# Designing a nanobody against zeta toxin

This site on an Actinomycetes zeta toxin posed a mixed chemical problem. Acidic side chains lay beside arginines, hydrophobic patches and exposed backbone, and any polar group that a binder buried needed a partner to replace water. All structures and binding outcomes here were computed, not measured in an assay.

Target: MTAVLNTQTTAVRVKPRSLVVLAGIPGAGKTTLLTRLDADEPVTVLDSDQVRMWLEPRVRLPYKYWRVLVHLTHRLRVFWSALFCAGLLVVHEPSTRPGTRFMLVLAGLLSGRSRHFLWLDASAAQALDGQIARRRVVRTHAFERHVRRGTSMRAQFESGWVPFGFSGVTLLTRAGTSGGLRIMVS

Starting nanobody: QVQLVESGGALVQPGGSLRLSCAASGFTFGIPRRRWYRQAPGKEREWVAGIRLPEITISYEDSVKGRFTISRDDARNTVYLQMNSLKPEDTAVYYCAASAPIRGFGMKIILYWGQGTQVTVSS

Predicted complex (target, then binder):
Amino acid sequence: MTAVLNTQTTAVRVKPRSLVVLAGIPGAGKTTLLTRLDADEPVTVLDSDQVRMWLEPRVRLPYKYWRVLVHLTHRLRVFWSALFCAGLLVVHEPSTRPGTRFMLVLAGLLSGRSRHFLWLDASAAQALDGQIARRRVVRTHAFERHVRRGTSMRAQFESGWVPFGFSGVTLLTRAGTSGGLRIMVS
Amino acid sequence: QVQLVESGGALVQPGGSLRLSCAASGFTFGIPRRRWYRQAPGKEREWVAGIRLPEITISYEDSVKGRFTISRDDARNTVYLQMNSLKPEDTAVYYCAASAPIRGFGMKIILYWGQGTQVTVSS
Repeated sequence: MTAVLNTQTTAVRVKPRSLVVLAGIPGAGKTTLLTRLDADEPVTVLDSDQVRMWLEPRVRLPYKYWRVLVHLTHRLRVFWSALFCAGLLVVHEPSTRPGTRFMLVLAGLLSGRSRHFLWLDASAAQALDGQIARRRVVRTHAFERHVRRGTSMRAQFESGWVPFGFSGVTLLTRAGTSGGLRIMVS
Repeated sequence: QVQLVESGGALVQPGGSLRLSCAASGFTFGIPRRRWYRQAPGKEREWVAGIRLPEITISYEDSVKGRFTISRDDARNTVYLQMNSLKPEDTAVYYCAASAPIRGFGMKIILYWGQGTQVTVSS
């Protein structure tokens, strides 16, 4: 194995203390990218899976019966962290729903944080491979819905659209972030 | 107490070479991410190079690719920056940084900084 890796790192510039949303369809590689995240400030990363993992050994029911509790807890953690955590707040959101975006905008407004939106683009095939590799494959109908929304989101971003309440959007690719993501603060 | 200590900064002529070292101490865990930054007078601090484990991912800022080489010696808990073909625009205070994710009910990334070492490239 050579010491020279054929990898790329994408840099994104945000204001101090920004709330950064990382979005993309399930399996796009968001979780892996977050393990390779570097920044010029301390970072707090929030993901609903953190709540799920904490509750799973404590709840002996199938996930579908406590899924709502996980998502409600996650949203409360986002608001709390937006108000009180130092440095950057990175929120991992697989959903592209407008209601979720509104909640994030509100959290940012109430805490005085600029909001920056990152979309990790992936083909349906790439996303499916990522789900299989992590052994967390969503149901086919739900996945198709995510792919359709993802295709729509990509087209809007390419046309210059910025989600309401966000100061900017960065389109990320699997290839361009194979070496990781750097968030520069200025 | 966690400490990063840079050394090796000096005055060199254009085209010269210099090797910076960053020794880490006080860490009770592995430090998967080690990086070099630099800050020229009157400018913002900029990222220069980074090395990440376990996959051993090395990356460089475009302006230093092919001239600078980052490496690490895990036995000595030290990271090096070999700087070749130095230019006057490389003049800056060079900082070593380290980061690691920290567990809990959420993931946090904590940054540790050294105090910096001055590199000056002038004739």

Residues were numbered sequentially along each chain, without an antibody numbering scheme. Each step mutated the current lead, the best nanobody so far, and only improvements were carried forward.

## Step 1: Leu111Val

Scored against the starting nanobody, Leu111Val was predicted to bind better and became the current lead. In CDR3, leucine had rested against target Asp40 and Glu41. Valine kept only Glu41, while binder Trp113 gained contact with Asp40 and a hydrogen bond to its backbone. The β-branched side chain may have fitted this loop better.

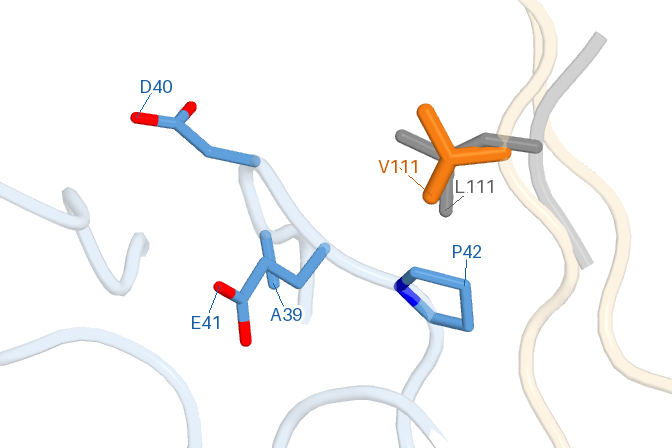
Leu111Val beside target Asp40 and Glu41, with the old side chain gray, the new one orange and target residues blue. These views use one predicted model apiece and draw its polar contacts as dashes; some don't hold up in repeat predictions, and the text doesn't count them.

## Step 2: Arg33Ser

The Arg33Ser variant bound better in the model and was kept. This CDR1 arginine had made a salt bridge to target Asp38 and hydrogen bonds to the backbone of target Thr35 and Leu37. Serine simply hydrogen-bonded to Asp38. Binder Arg52 gained a salt bridge to that aspartate and lost an unfavorable approach to target Arg36, suggesting relief of crowded positive charge.

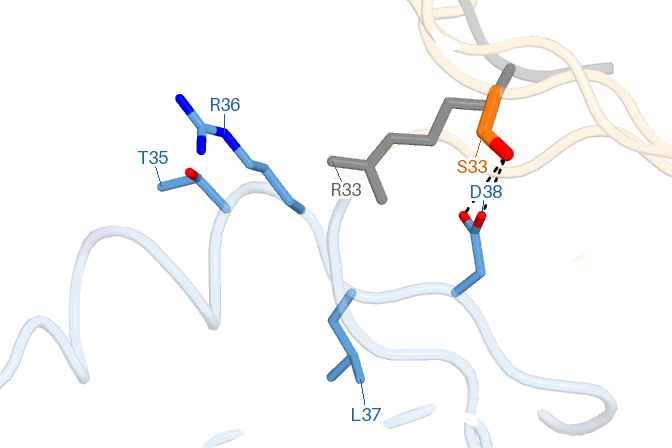
Arg33Ser with target Thr35, Arg36, Leu37 and Asp38.

## Step 3: Ser33Thr, Thr57Val and Ile109Leu

When Ser33Thr, Thr57Val and Ile109Leu were introduced, predicted binding was greatly weakened. Thr33 lost the hydrogen bond to target Asp38, and Val57 only grazed target Thr7, although Leu109 preserved the contacts with target Leu37 and Val43. Binder Arg52 also lost its salt bridge. This step alone could not apportion the damage.

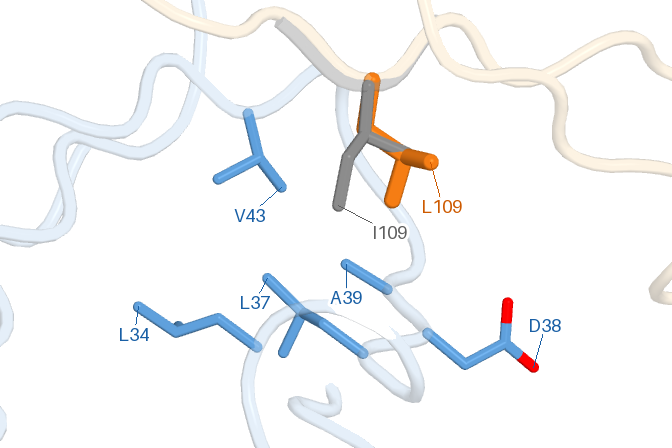
Ile109Leu with target Leu34, Leu37 and Val43.

## Step 4: Arg52Phe, Phe105Val and Val111Leu

After Arg52Phe, Phe105Val and Val111Leu, modelled binding fell sharply. No reliable arrangement of the complex emerged, so the new contacts were unknown. Removing binder Arg52's salt bridge to target Asp38 plausibly contributed, as did reversing the first step.

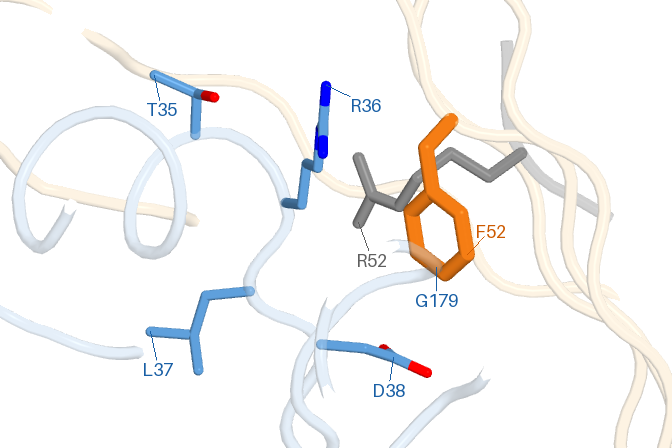
Arg52Phe with target Arg36, Leu37 and Asp38.

## Step 5: Ser33Phe, Arg35Gln and Ser59Arg

Ser33Phe, Arg35Gln and Ser59Arg gave a far worse predicted binder, which could not be placed with confidence. Binder Ser33 and Arg35 had both engaged target Asp38, whereas Ser59 had no regular partner. Adding bulk and removing positive charge beside the carboxylate offered a possible explanation.

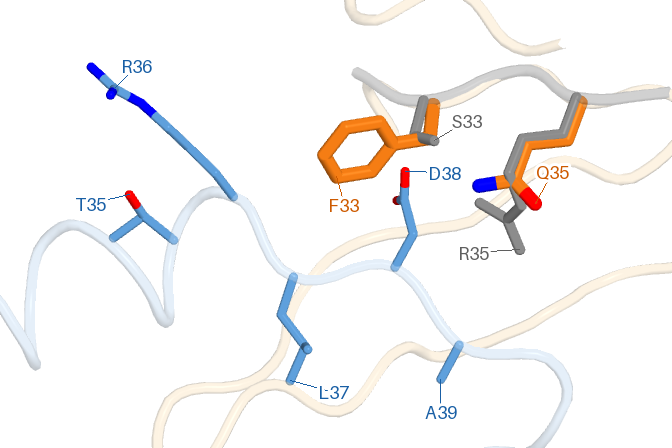
Arg35Gln and Ser33Phe, laid onto the earlier design's pose, near target Leu37, Asp38 and Ala39.

## Step 6: Gly30Ser and Ser33Thr

Compared with the current lead, Gly30Ser with Ser33Thr was predicted to bind far worse. Binder position 30 made no lasting contact in either form. Threonine again lost the hydrogen bond to target Asp38, making it the likelier cause.

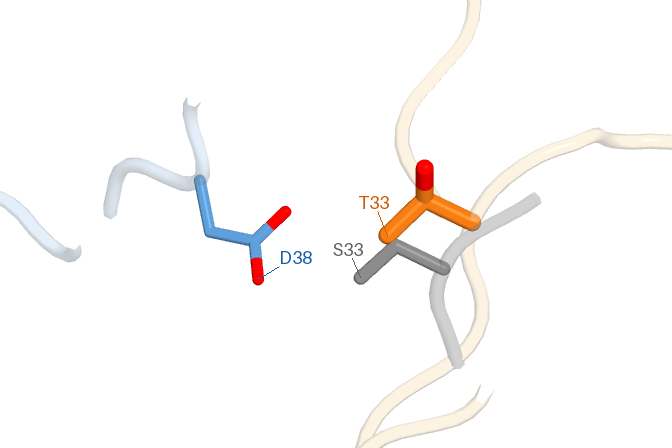
Ser33Thr beside target Asp38.

## Step 7: Phe105Leu

The Phe105Leu variant bound about equally well in the model and was not adopted. The CDR3 phenylalanine had lain against target Val51, Trp54 and Arg77, with its backbone hydrogen-bonded to Arg77. Leucine retained only Trp54, so the ring's wider reach appeared dispensable.

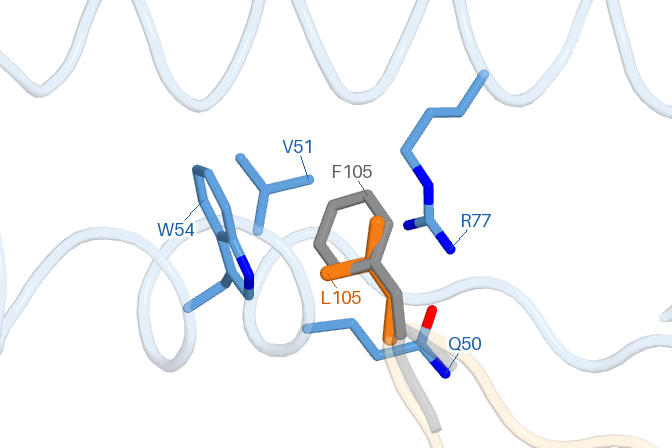
Phe105Leu with target Val51, Trp54 and Arg77.

## Step 8: Ser33Thr, Phe105Leu and Gly106Thr

Introducing Ser33Thr, Phe105Leu and Gly106Thr weakened predicted binding. Leu105 still met target Trp54, and Thr106 added a hydrogen bond to target Arg77, but Thr33 lost the one to target Asp38. The decline was milder than in earlier Thr33 variants, so the CDR3 mutations may have partly compensated.

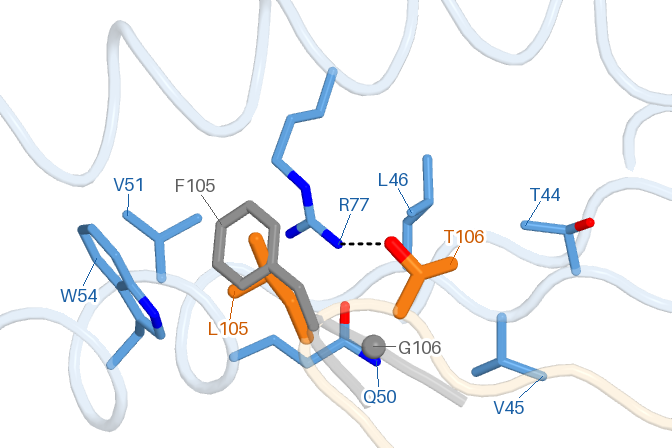
Phe105Leu and Gly106Thr with target Val45, Trp54 and Arg77.

## Step 9: Arg35His

With Arg35His, computed binding moved downward. The CDR1 arginine had formed a salt bridge with target Asp38 and a hydrogen bond to the backbone of target Ala39. Histidine, shorter and usually neutral, hydrogen-bonded to Asp38 but reproduced neither interaction. Binder Tyr37 also lost its hydrogen bond to target Asp40.

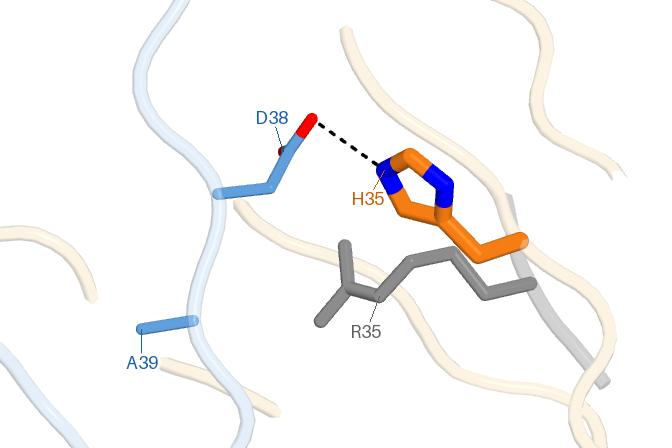
Arg35His with target Asp38 and Ala39.

## Step 10: Val111Ile

Val111Ile brought essentially no change in predicted binding, so valine stayed. Isoleucine extended the contact from target Glu41 to Asp40 and Pro42, while binder Trp113 stopped resting against Asp40, perhaps an even trade. Since valine had beaten leucine, β-branching seemed more relevant than size.

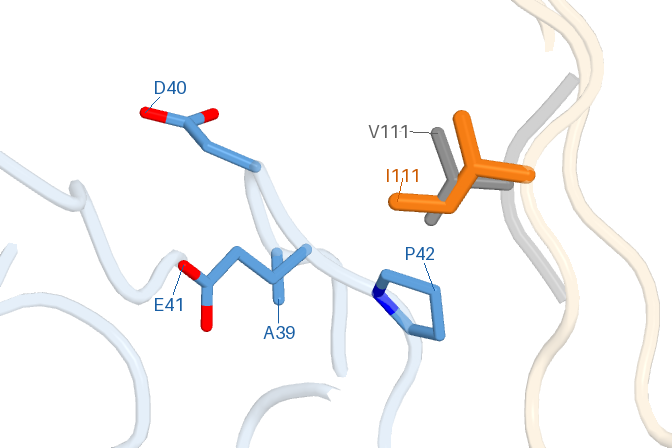
Val111Ile with target Asp40, Glu41 and Pro42.

## Step 11: Arg52Lys

Set against the current lead, Arg52Lys was predicted to bind worse. This CDR2 lysine kept the salt bridge to target Asp38, but lost the packing against target Arg36 and hydrogen-bonded to the target backbone at Arg36 and Gly179 instead of Leu37. Charge alone seemed insufficient, and arginine's flat guanidinium group may have fitted better.

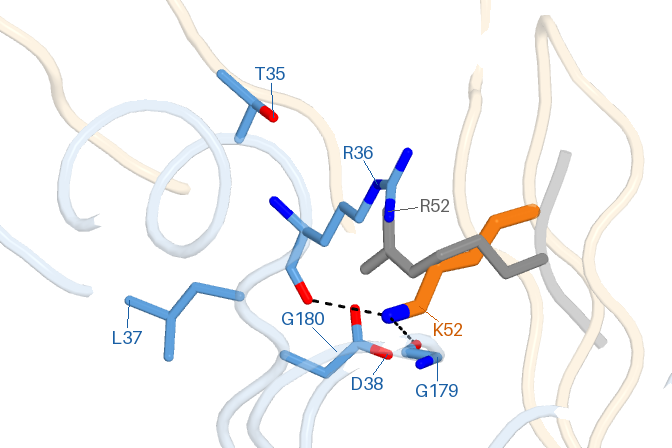
Arg52Lys with target Arg36, Leu37, Asp38 and Gly179.

## Step 12: Ser33Thr

The variant carrying only Ser33Thr bound far worse in the model. Threonine scarcely reached target Asp38, and the hydrogen bond disappeared. Its extra methyl group probably kept the hydroxyl from aligning with the carboxylate. This mutation alone could have accounted for the losses in steps 3 and 6.

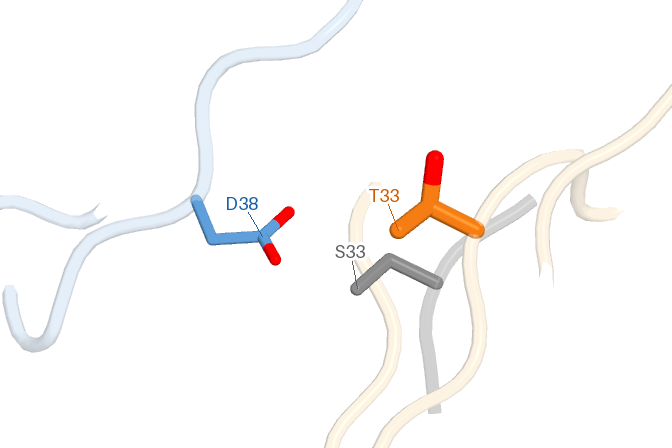
Ser33Thr and target Asp38.

## Step 13: Arg35Trp, Thr57Ser and Phe105Gly

When Arg35Trp, Thr57Ser and Phe105Gly entered the current lead, predicted binding was severely weakened. The original residues had engaged target Asp38, Thr7 and the Trp54 patch, respectively. Without a trustworthy model of the complex, the lost salt bridge remained only one plausible cause.

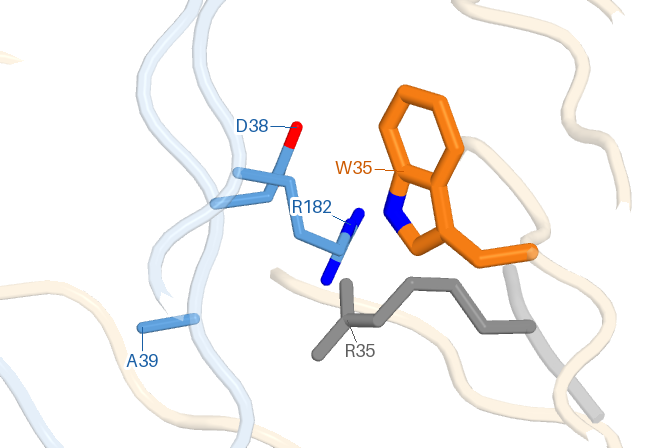
Arg35Trp with target Asp38, Ala39 and Arg182.

## Step 14: Arg35Lys

Modelled binding declined after Arg35Lys. Lysine preserved the salt bridge to target Asp38 but missed the backbone of target Ala39. Together with the histidine result, this suggested that arginine's several hydrogen-bond donors let it serve both partners at once.

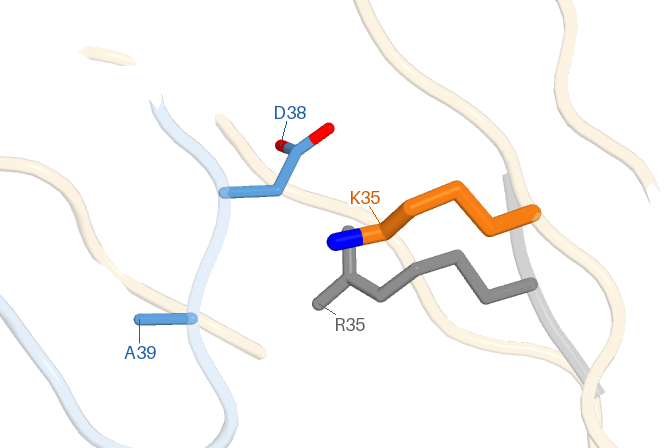
Arg35Lys with target Asp38 and Ala39.

## Step 15: Arg35Gln, Arg52Gly and Gly106Tyr

Arg35Gln, Arg52Gly and Gly106Tyr made a worse predicted binder. Gln35 hydrogen-bonded to target Asp38 and Arg182, Gly52 had no persistent contact, and Tyr106 settled against target Leu46 and Arg77. The additions apparently could not repay the loss of both salt bridges to Asp38.

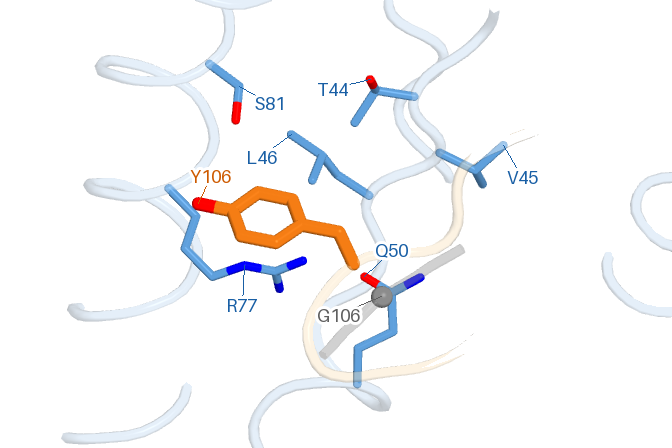
Gly106Tyr with target Leu46, Gln50 and Arg77.

## Step 16: Pro32Asn and Phe105Leu

Scored against the current lead, Pro32Asn with Phe105Leu was predicted to bind better, and both were kept. Asn32 brushed target Thr35, where proline had made no regular contact. Leu105 retained target Trp54 and the backbone hydrogen bond to target Arg77. Phe105Leu alone had been neutral, which pointed to Pro32Asn or the combination, although the contacts did not explain the gain.

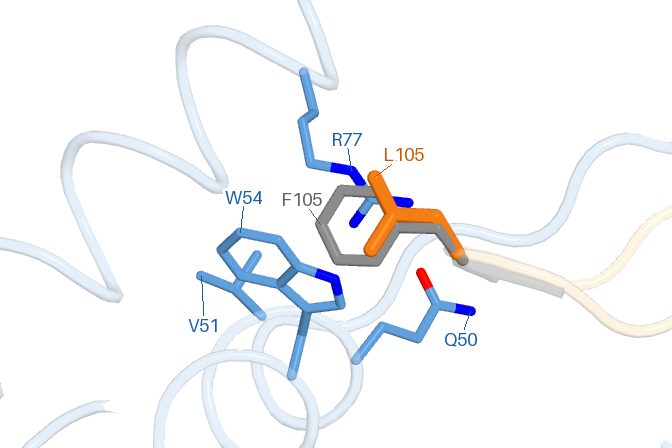
Phe105Leu with target Gln50, Trp54 and Arg77.

## Step 17: Pro101Leu, Gly106Pro and Met107Trp

The variant with Pro101Leu, Gly106Pro and Met107Trp bound better in the model and became the current lead. Leu101 gained contact with target Thr35, and Pro106 lay against target Thr44 and Leu46, where glycine had only skimmed the surface. Trp107 kept the backbone pairing with target Val45 and also covered target Leu34 and Thr35. Broader packing and a stiffer CDR3 may have outweighed binder Tyr37's lost hydrogen bond to target Asp40, but no mutation could be credited individually.

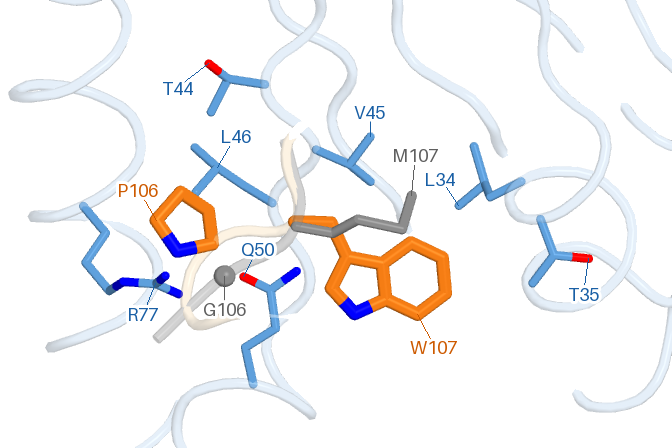
Met107Trp and Gly106Pro with target Leu34, Thr35, Thr44, Val45 and Leu46.

## The final design

The best design combined Pro32Asn, Arg33Ser, Pro101Leu, Phe105Leu, Gly106Pro, Met107Trp and Leu111Val. It was predicted to bind far better than the starting nanobody, with a confidently modelled interface.

Final nanobody: QVQLVESGGALVQPGGSLRLSCAASGFTFGINSRRWYRQAPGKEREWVAGIRLPEITISYEDSVKGRFTISRDDARNTVYLQMNSLKPEDTAVYYCAASALIRGLPWKIIVYWGQGTQVTVSS

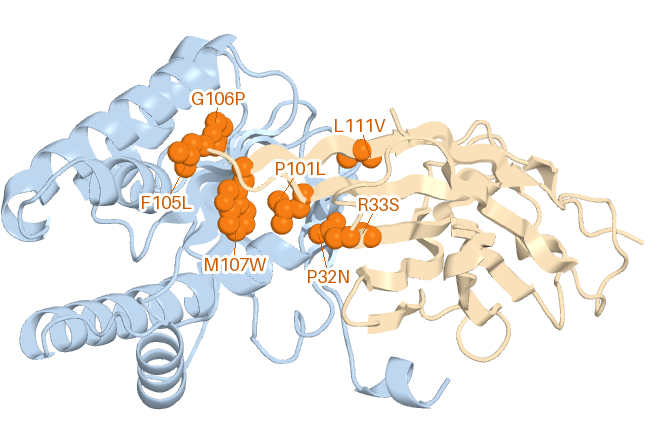
The final complex, with the target pale blue, the binder pale orange and side chains that differ from the start as orange spheres.

## What this target wanted from a binder

The predictions favored a precise polar network around target Asp38, supplied by serine at binder position 33 and arginines at 35 and 52. Even conservative replacements were costly: lysine at either arginine weakened predicted binding, and threonine at 33 did so severely. Aromatic replacements also looked best avoided there, although phenylalanine and tryptophan were tried only in combinations.

In CDR3, the favored designs paired the backbone of binder residues 107 and 109 with target Val45 and Val43. Hydrophobic side chains surrounded that pairing, with Ile109 against target Leu37, and Leu101, Pro106 and Trp107 favored as a group. Binder position 105 accepted leucine or phenylalanine against target Trp54, while 111 preferred valine or isoleucine to leucine. Overall, the predictions favored extending this packing while leaving the partners of Asp38 intact.